# Side-chain changes in a minibinder against a maturation protease

The target is the nickel-type superoxide dismutase maturation protease from Streptomyces.

Target sequence: MTEQGREPRALFGVAEVTGPSMYPTLRHGDQLLVHYGAEVKAGDVAVLRHPLQQDLLIVKRLVERREDGWWVLGDNPGAEGDSRVFGTVPHELLLGRVRGRYRPFAEDQRSVRGLVSWAVSAVRPVLTDRSASRRLRAR

Starting binder: MFEQAREYVDRGNRDGLRAFFAAMTPEERERVARRAHREAGESEAAAMAFLIFAVLIREVDREERQ

Folding the sequences together gives this model.
């Protein structure tokens, strides 16, 4: 039985990664924990609507906050289809912050520690990377 | 039922958790997933547990339909 039309305090969802734009941070098939409506900052990974095809959801790193929205980039240097192509993404098209990923067949069950449980090896937080902003400015 | 599922996550016991979900009815799995979703905002651990529950329950539900 469904309670209400929305879940105000636990607005989380799961999204699946398709395509290579966030490699190696995210890979095709990764399941993402999306925190809808969360406050975001430079370096966070977010799910957004594509500004030119607003039925299309994209996953990008927020690189630089601008007055009218966010400059976003994919983590894959060989991929296209980010702000270099479509410019700033308006604030209202940002849907949520990616908090973590679950990788169904994580071959790397051996973490840095070597003794961690399956939960730590299969589920990882998606970390903020402020160096992306520094790299943008240095160019 | 929910609390036991959370202990599987805390101990990193994927196979135990998957078997635990498989022993439930589809309705029980849905109730567990809804509670995990409601509580996901309480902590990082709760948020990650919701992700794990959602993914594993989807896998179990899919297998039962075959």
């Amino acid at each position: 039985m469904t309670e209400q039309g929305r879940e105000p305090r636990a607005l989380f969802g799961v999204a699946e990664v398709t395509g290579p734009s966030m490699y190696p941070t995210l890979r095709h098939g990764d399941q993402l924990l999306v925190h809808y409506g969360a406050e975001v900052k430079a370096g966070d990974v977010a799910v957004l609507r594509h500004p030119l095809q607003q039925d299309l959801l994209i996953v990008k790193r927020l690189v630089e906050r601008r007055e009218d929205g966010w400059w976003v980039l994919g983590d894959n240097p060989g991929a296209e289809g980010d702000s270099r192509v479509f410019g700033t993404v308006p604030h209202e098209l940002l849907l949520g912050r990616v908090r973590g990923r679950y990788r169904p067949f994580a071959e790397d069950q051996r973490s840095v520690r070597g003794l961690v449980s399956w939960a730590v090896s299969a589920v990882r937080p998606v970390l903020t990377d402020r160096s992306a902003s520094r790299r943008l400015r240095a160019r | 039922m929910f609390e036991q599922a959370r202990e599987y996550v805390d101990r990193g016991n994927r196979d135990g958790l998957r078997a635990f979900f498989a022993a439930m009815t589809p309705e029980e799995r849905e109730r567990v997933a809804r509670r995990a979703h409601r509580e996901a905002g309480e902590s990082e651990a709760a948020a990650m547990a919701f992700l794990i529950f959602a993914v594993l329950i989807r896998e179990v539900d899919r297998e039962e339909r075959q």

All structures and effects on binding here are computed predictions, not measurements.

## Glutamine in place of Arg58

Problem. In the starting binder, our first reference, Arg58 on helix 4 hydrogen-bonds to target Gln31. How does glutamine compare?

Solution. Predicted binding is reduced, and the mutant cannot be placed reliably on the target. Glutamine also forms hydrogen bonds, but may lack the reach.

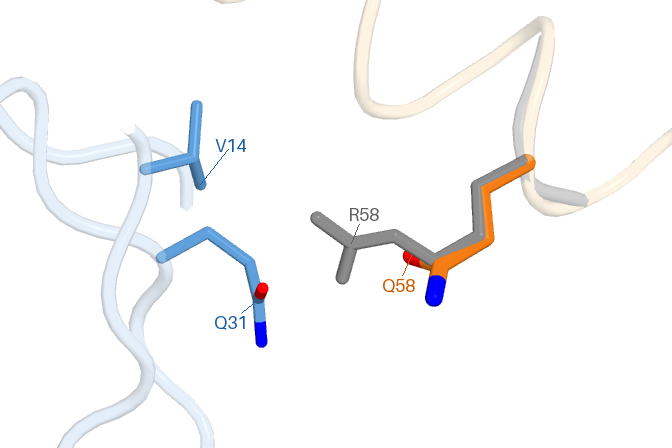
Glutamine (orange) in place of Arg58 (gray), overlaid on the reference pose, with target Val14 and Gln31 (blue). Throughout, dashed lines are the polar contacts of just the one model drawn; the discussion ignores those that don't recur across predictions.

## Methionine in place of Ala47, phenylalanine in place of Glu59

Problem. On binder helix 4, Ala47 rests against target Phe12 and Glu59 grazes target Tyr102. What do larger, hydrophobic residues do?

Solution. The mutant scores below the reference, with an uncertain binding mode. Crowding is plausible, but either change could be responsible.

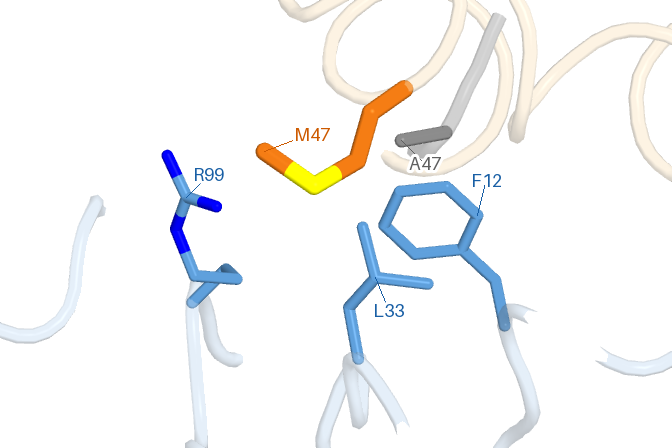
Methionine in place of Ala47, with target Phe12, Leu33 and Arg99.

## Histidine in place of Val55

Problem. Val55 on binder helix 4 lies against target Gln31 and Tyr102. How does histidine fare?

Solution. The change is predicted to be damaging. No dependable complex emerges; a polar ring may fit poorly where compact, nonpolar valine sat.

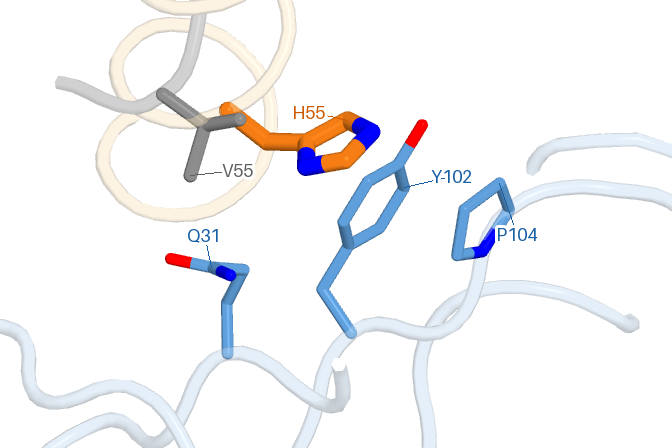
Histidine in place of Val55, with target Gln31, Tyr102 and Pro104.

## Leucine in place of Ala47

Problem. Binder Ala47 contacts target Phe12. What does leucine do as the only change?

Solution. It reduces predicted binding and leaves the placement unclear. Leucine often suits aromatic neighbours, so size is the likelier obstacle.

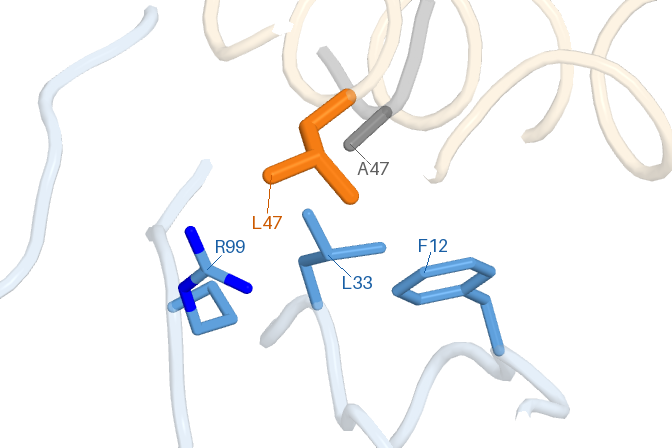
Leucine in place of Ala47, with target Phe12, Leu33 and Arg99.

## Glycine in place of Arg38, leucine in place of Ala40

Problem. On binder helix 3, Arg38 has no stable target contact, while Ala40 meets target Phe12. What follows from changing both?

Solution. The pair scores below the reference and yields no trustworthy pose. Glycine could loosen the helix, or leucine could crowd target Phe12.

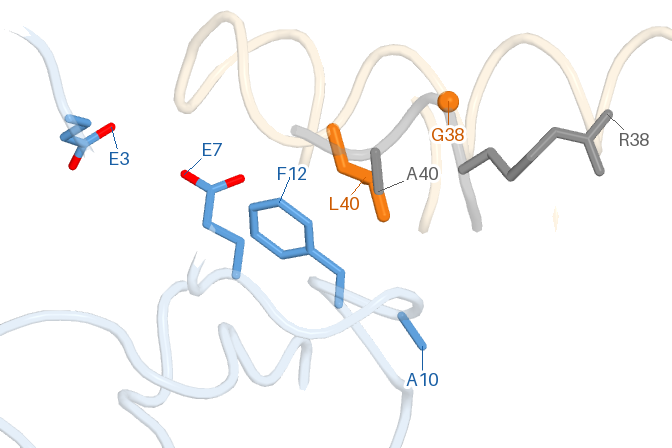
Glycine in place of Arg38 and leucine in place of Ala40, with target Ala10 and Phe12.

## Methionine in place of Ile52

Problem. Ile52 on binder helix 4 nestles against target Trp118 and Val123. How does unbranched methionine compare?

Solution. Predicted binding is essentially unchanged, so the reference stays. Met52 keeps target Val123 but loses Trp118, while binder Met48 gains contact with target Arg99. These differences may offset each other.

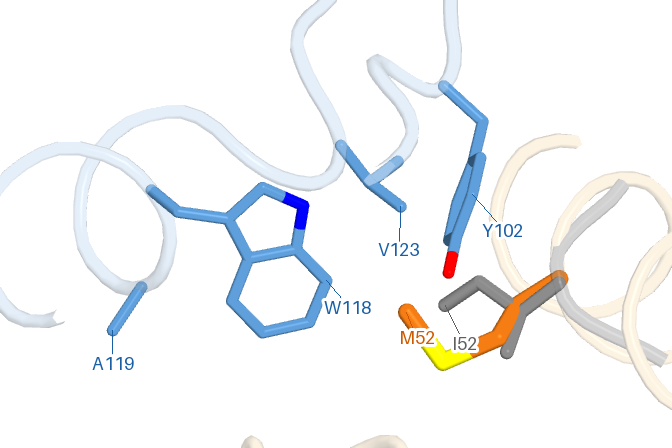
Methionine in place of Ile52, with target Trp118 and Val123.

## Aspartate in place of Arg34

Problem. Arg34 on binder helix 3 makes no lasting target contact. What does reversing its charge do?

Solution. Predicted binding is improved, and this mutant becomes the reference. Asp34 also lacks a steady partner, so contacts do not explain the gain.

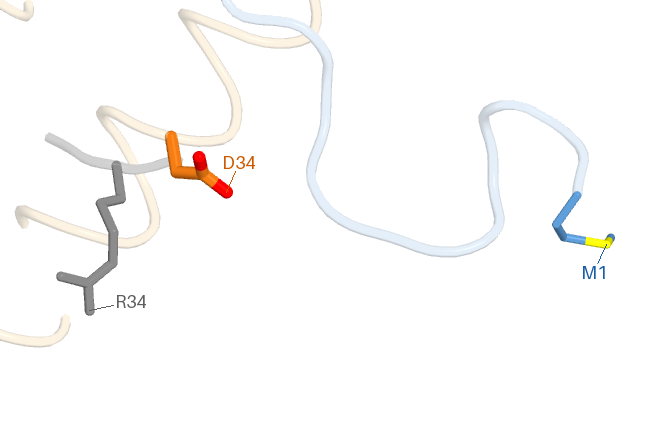
Aspartate in place of Arg34, with target Met1.

## Aspartate in place of Gly12

Problem. Gly12, in a binder loop, brushes target Leu115, Trp118 and Ala119. What happens with an acidic side chain here?

Solution. The mutant scores below the reference, and the binder shifts. Asp12 hydrogen-bonds to target Ser111 and the backbone of Val112 and Arg113. Binder Arg14 now engages target Gln109, Arg110 and Val112, but both it and binder Ile52 leave target Trp118, and binder Met48 leaves target Val123. The new bonds apparently do not repay the lost packing.

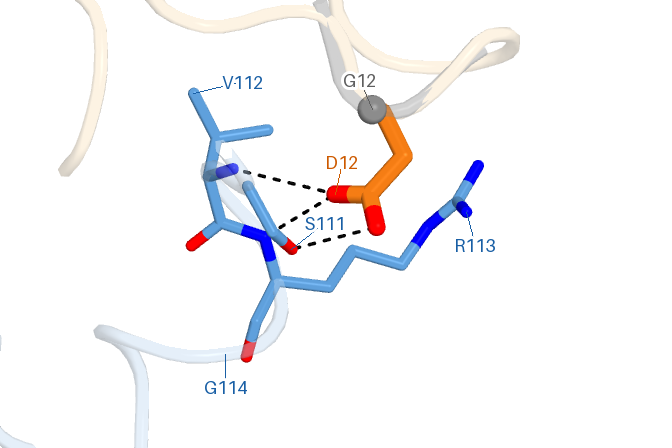
Aspartate in place of Gly12, with the reference overlaid on the new pose and target Ser111, Val112 and Arg113.

## Tyrosine in place of Arg14

Problem. Arg14 on binder helix 2 leans on target Trp118. How does an aromatic replacement fare?

Solution. Predicted binding is greatly reduced, with no reliable placement. Arginine's flexible chain and positive charge may suit tryptophan's ring better than rigid, neutral tyrosine does.

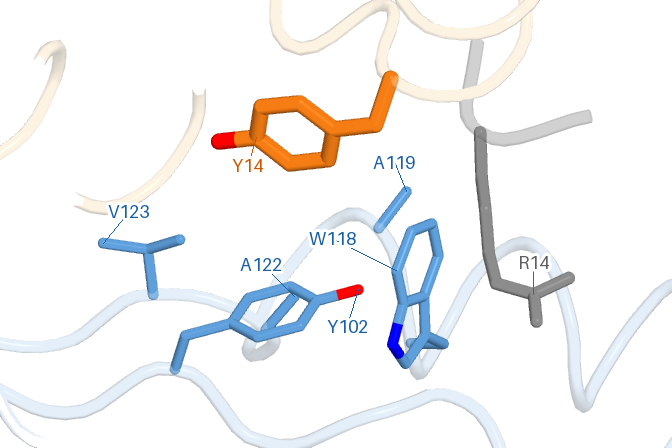
Tyrosine in place of Arg14, with target Tyr102 and Trp118.

## Serine in place of Arg58

Problem. Binder Arg58 hydrogen-bonds to target Gln31. What does serine, with its hydroxyl, do here?

Solution. It scores far below the reference, and the pose is unresolved. Together with the glutamine mutant, this suggests that length, positive charge or both matter.

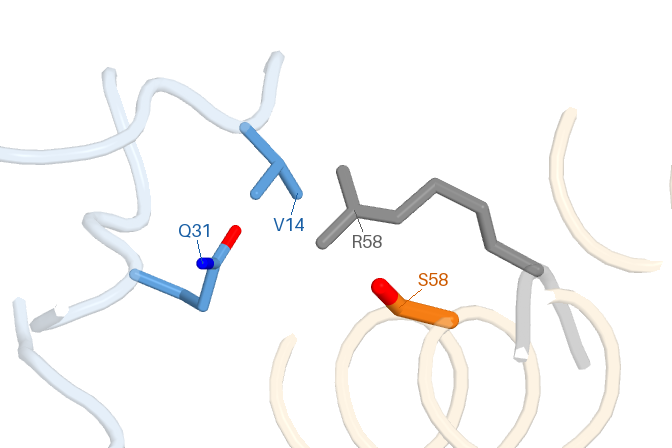
Serine in place of Arg58, with target Val14 and Gln31.

## Glutamine in place of Arg14

Problem. Binder Arg14 lies against target Trp118. How does flexible, polar glutamine compare?

Solution. The change is predicted to be severely damaging and gives no credible complex. Glutamine and tyrosine both lack arginine's charged tip, which may be the important feature.

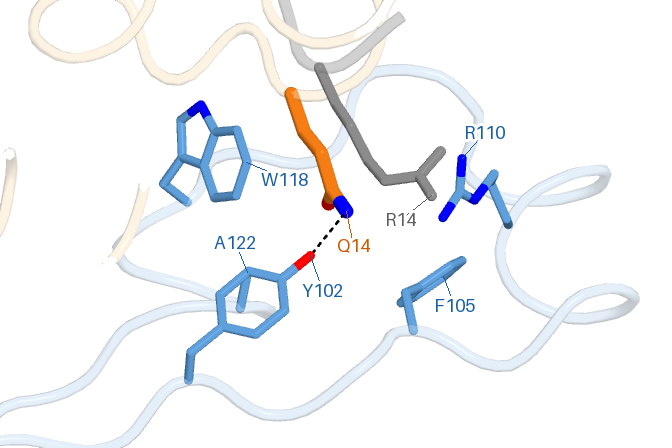
Glutamine in place of Arg14, with target Phe105, Arg110 and Trp118.

## Leucine in place of Ala47, with Asp34 present

Problem. In the current reference, binder Ala47 only skims target Leu33. What does leucine do in this setting?

Solution. Predicted binding falls sharply, and the placement is again uncertain. A light contact apparently need not mean room for a larger residue.

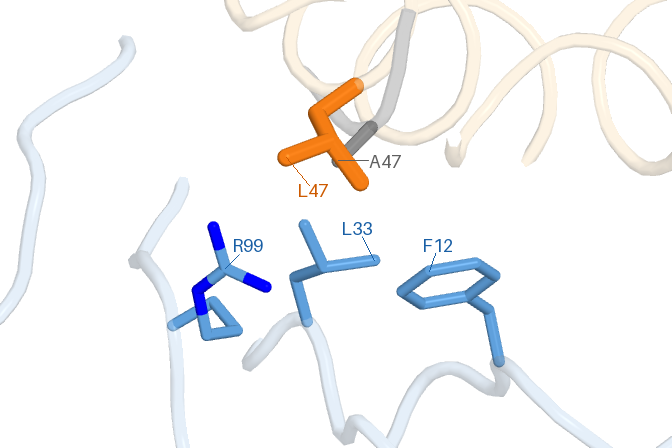
Leucine in place of Ala47, with target Phe12, Leu33 and Arg99.

## Histidine in place of Asn13, proline in place of Arg14

Problem. Binder loop residue Asn13 grazes target Trp118, on which binder Arg14 rests. What is the effect of replacing both?

Solution. The mutant scores far below the reference. Pro14 still meets target Trp118, but His13 has no steady partner, and binder Leu51 loses contact with target Gln31. Removing arginine may again be costly, though the changes cannot be separated.

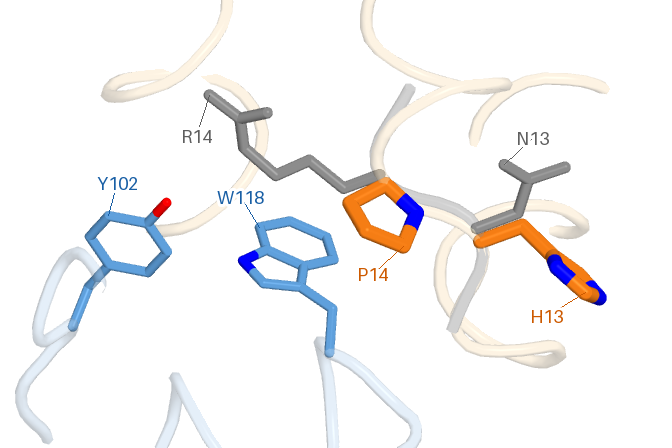
Histidine in place of Asn13 and proline in place of Arg14, with target Tyr102 and Trp118.

## Aspartate in place of Asn13

Problem. Binder Asn13 lightly touches target Trp118. How does its charged counterpart fare?

Solution. The change is predicted to be advantageous and joins the reference. Asp13 touches that tryptophan just as lightly, so contacts offer no explanation. Aspartate often stabilizes the start of a helix and might do so for helix 2.

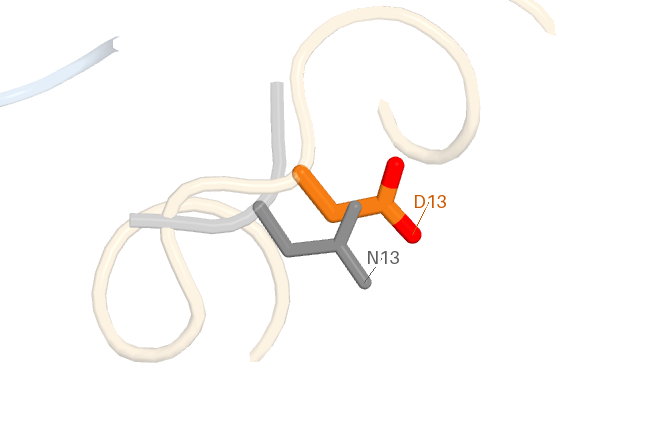
Aspartate in place of Asn13, with no target residue near enough to draw.

## Glycine in place of Asp13

Problem. Binder Asp13 makes only glancing contact with target Trp118. What does removing its side chain do?

Solution. Predicted binding drops steeply, leaving no dependable pose. Glycine may make the loop too mobile to position binder Arg14.

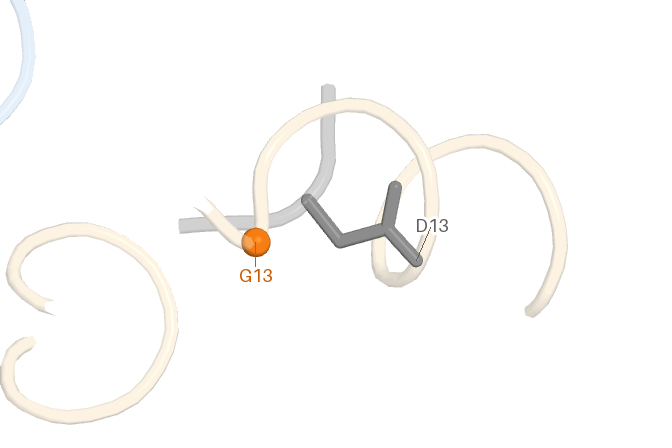
Glycine in place of Asp13, with no target residue near enough to draw.

## Tyrosine in place of Gly41, glutamine in place of Met48

Problem. Gly41 on binder helix 3 brushes target Phe12, and Met48 on binder helix 4 sits against target Gly100 and Val123. How does the double mutant fare?

Solution. It scores far below the reference and cannot be positioned with confidence. Tyrosine may clash, polar glutamine may suit the nonpolar patch poorly, or both.

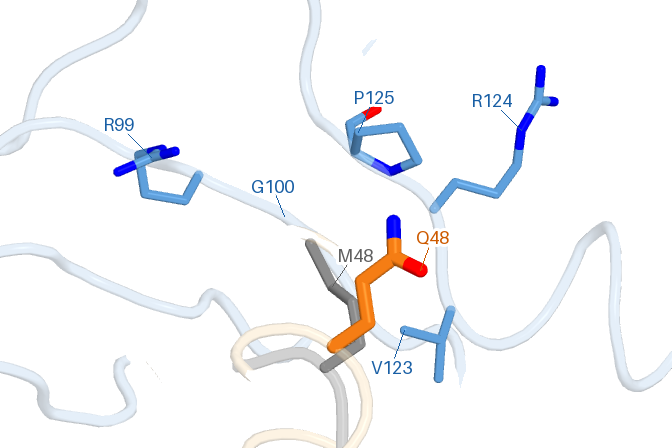
Glutamine in place of Met48, with target Gly100, Val123 and Pro125.

## Arginine in place of Ala33, alanine in place of Arg38

Problem. On binder helix 3, Ala33 has no regular target contact and Arg38 now grazes target Arg9. What does relocating the positive charge do?

Solution. The mutant scores above the reference and replaces it. Arg33 skims target Arg6, Ala38 has no steady partner, and binder Ile52 loses contact with target Tyr102. These contacts explain little. Less repulsion from target Arg9 is possible, but neither change can be credited alone.

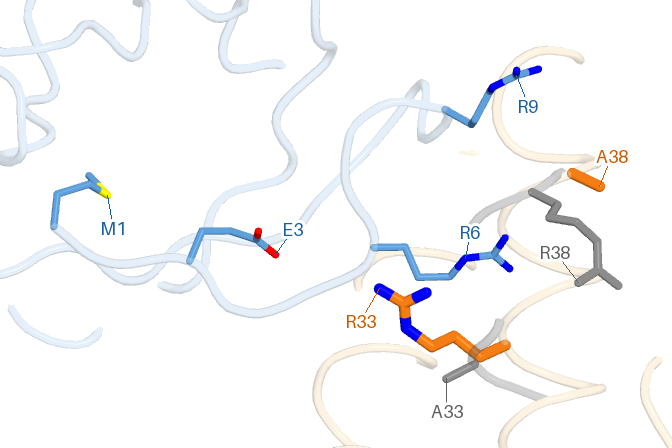
Arginine in place of Ala33 and alanine in place of Arg38, with target Glu3, Arg6 and Arg9.

## The resulting design

The best design carries Asp13, Arg33, Asp34 and Ala38. Its predicted binding is far better than the start's, and its interface is modelled with confidence.

Final binder: MFEQAREYVDRGDRDGLRAFFAAMTPEERERVRDRAHAEAGESEAAAMAFLIFAVLIREVDREERQ

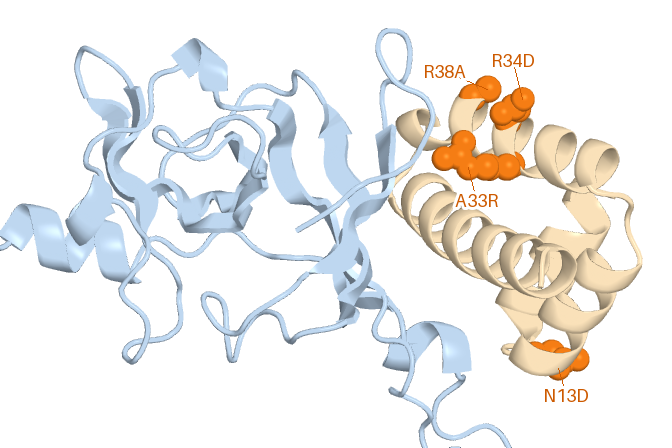
The final complex, with the target pale blue, the binder pale orange and side chains that differ from the start as orange spheres.

## What this target wants

The predictions favor a hydrophobic face on binder helix 4. Its Met48 covers target Gly100, Val123 and Pro125, while its Phe50, Leu51 and Val55 cover the strands bearing target Phe12, Leu33 and Tyr102. Binder Ile52 and Leu56 meet target Trp118, with methionine tolerated at position 52. From helix 3, binder His37 and Ala40 rest on target Phe12, and the histidine also hydrogen-bonds to the target backbone.

Around this core, the favored design has long, charged side chains. Binder Arg14 lies on target Trp118 and forms a salt bridge with target Glu107, binder Glu44 pairs with target Arg99, and binder Arg58 reaches target Gln31. Aspartate is favored at binder positions 13 and 34 despite little or no contact.

Within the binder, the predictions argue against replacing Arg14 or Arg58, adding bulk at 47, or placing histidine at 55, glycine at 13 or aspartate at 12.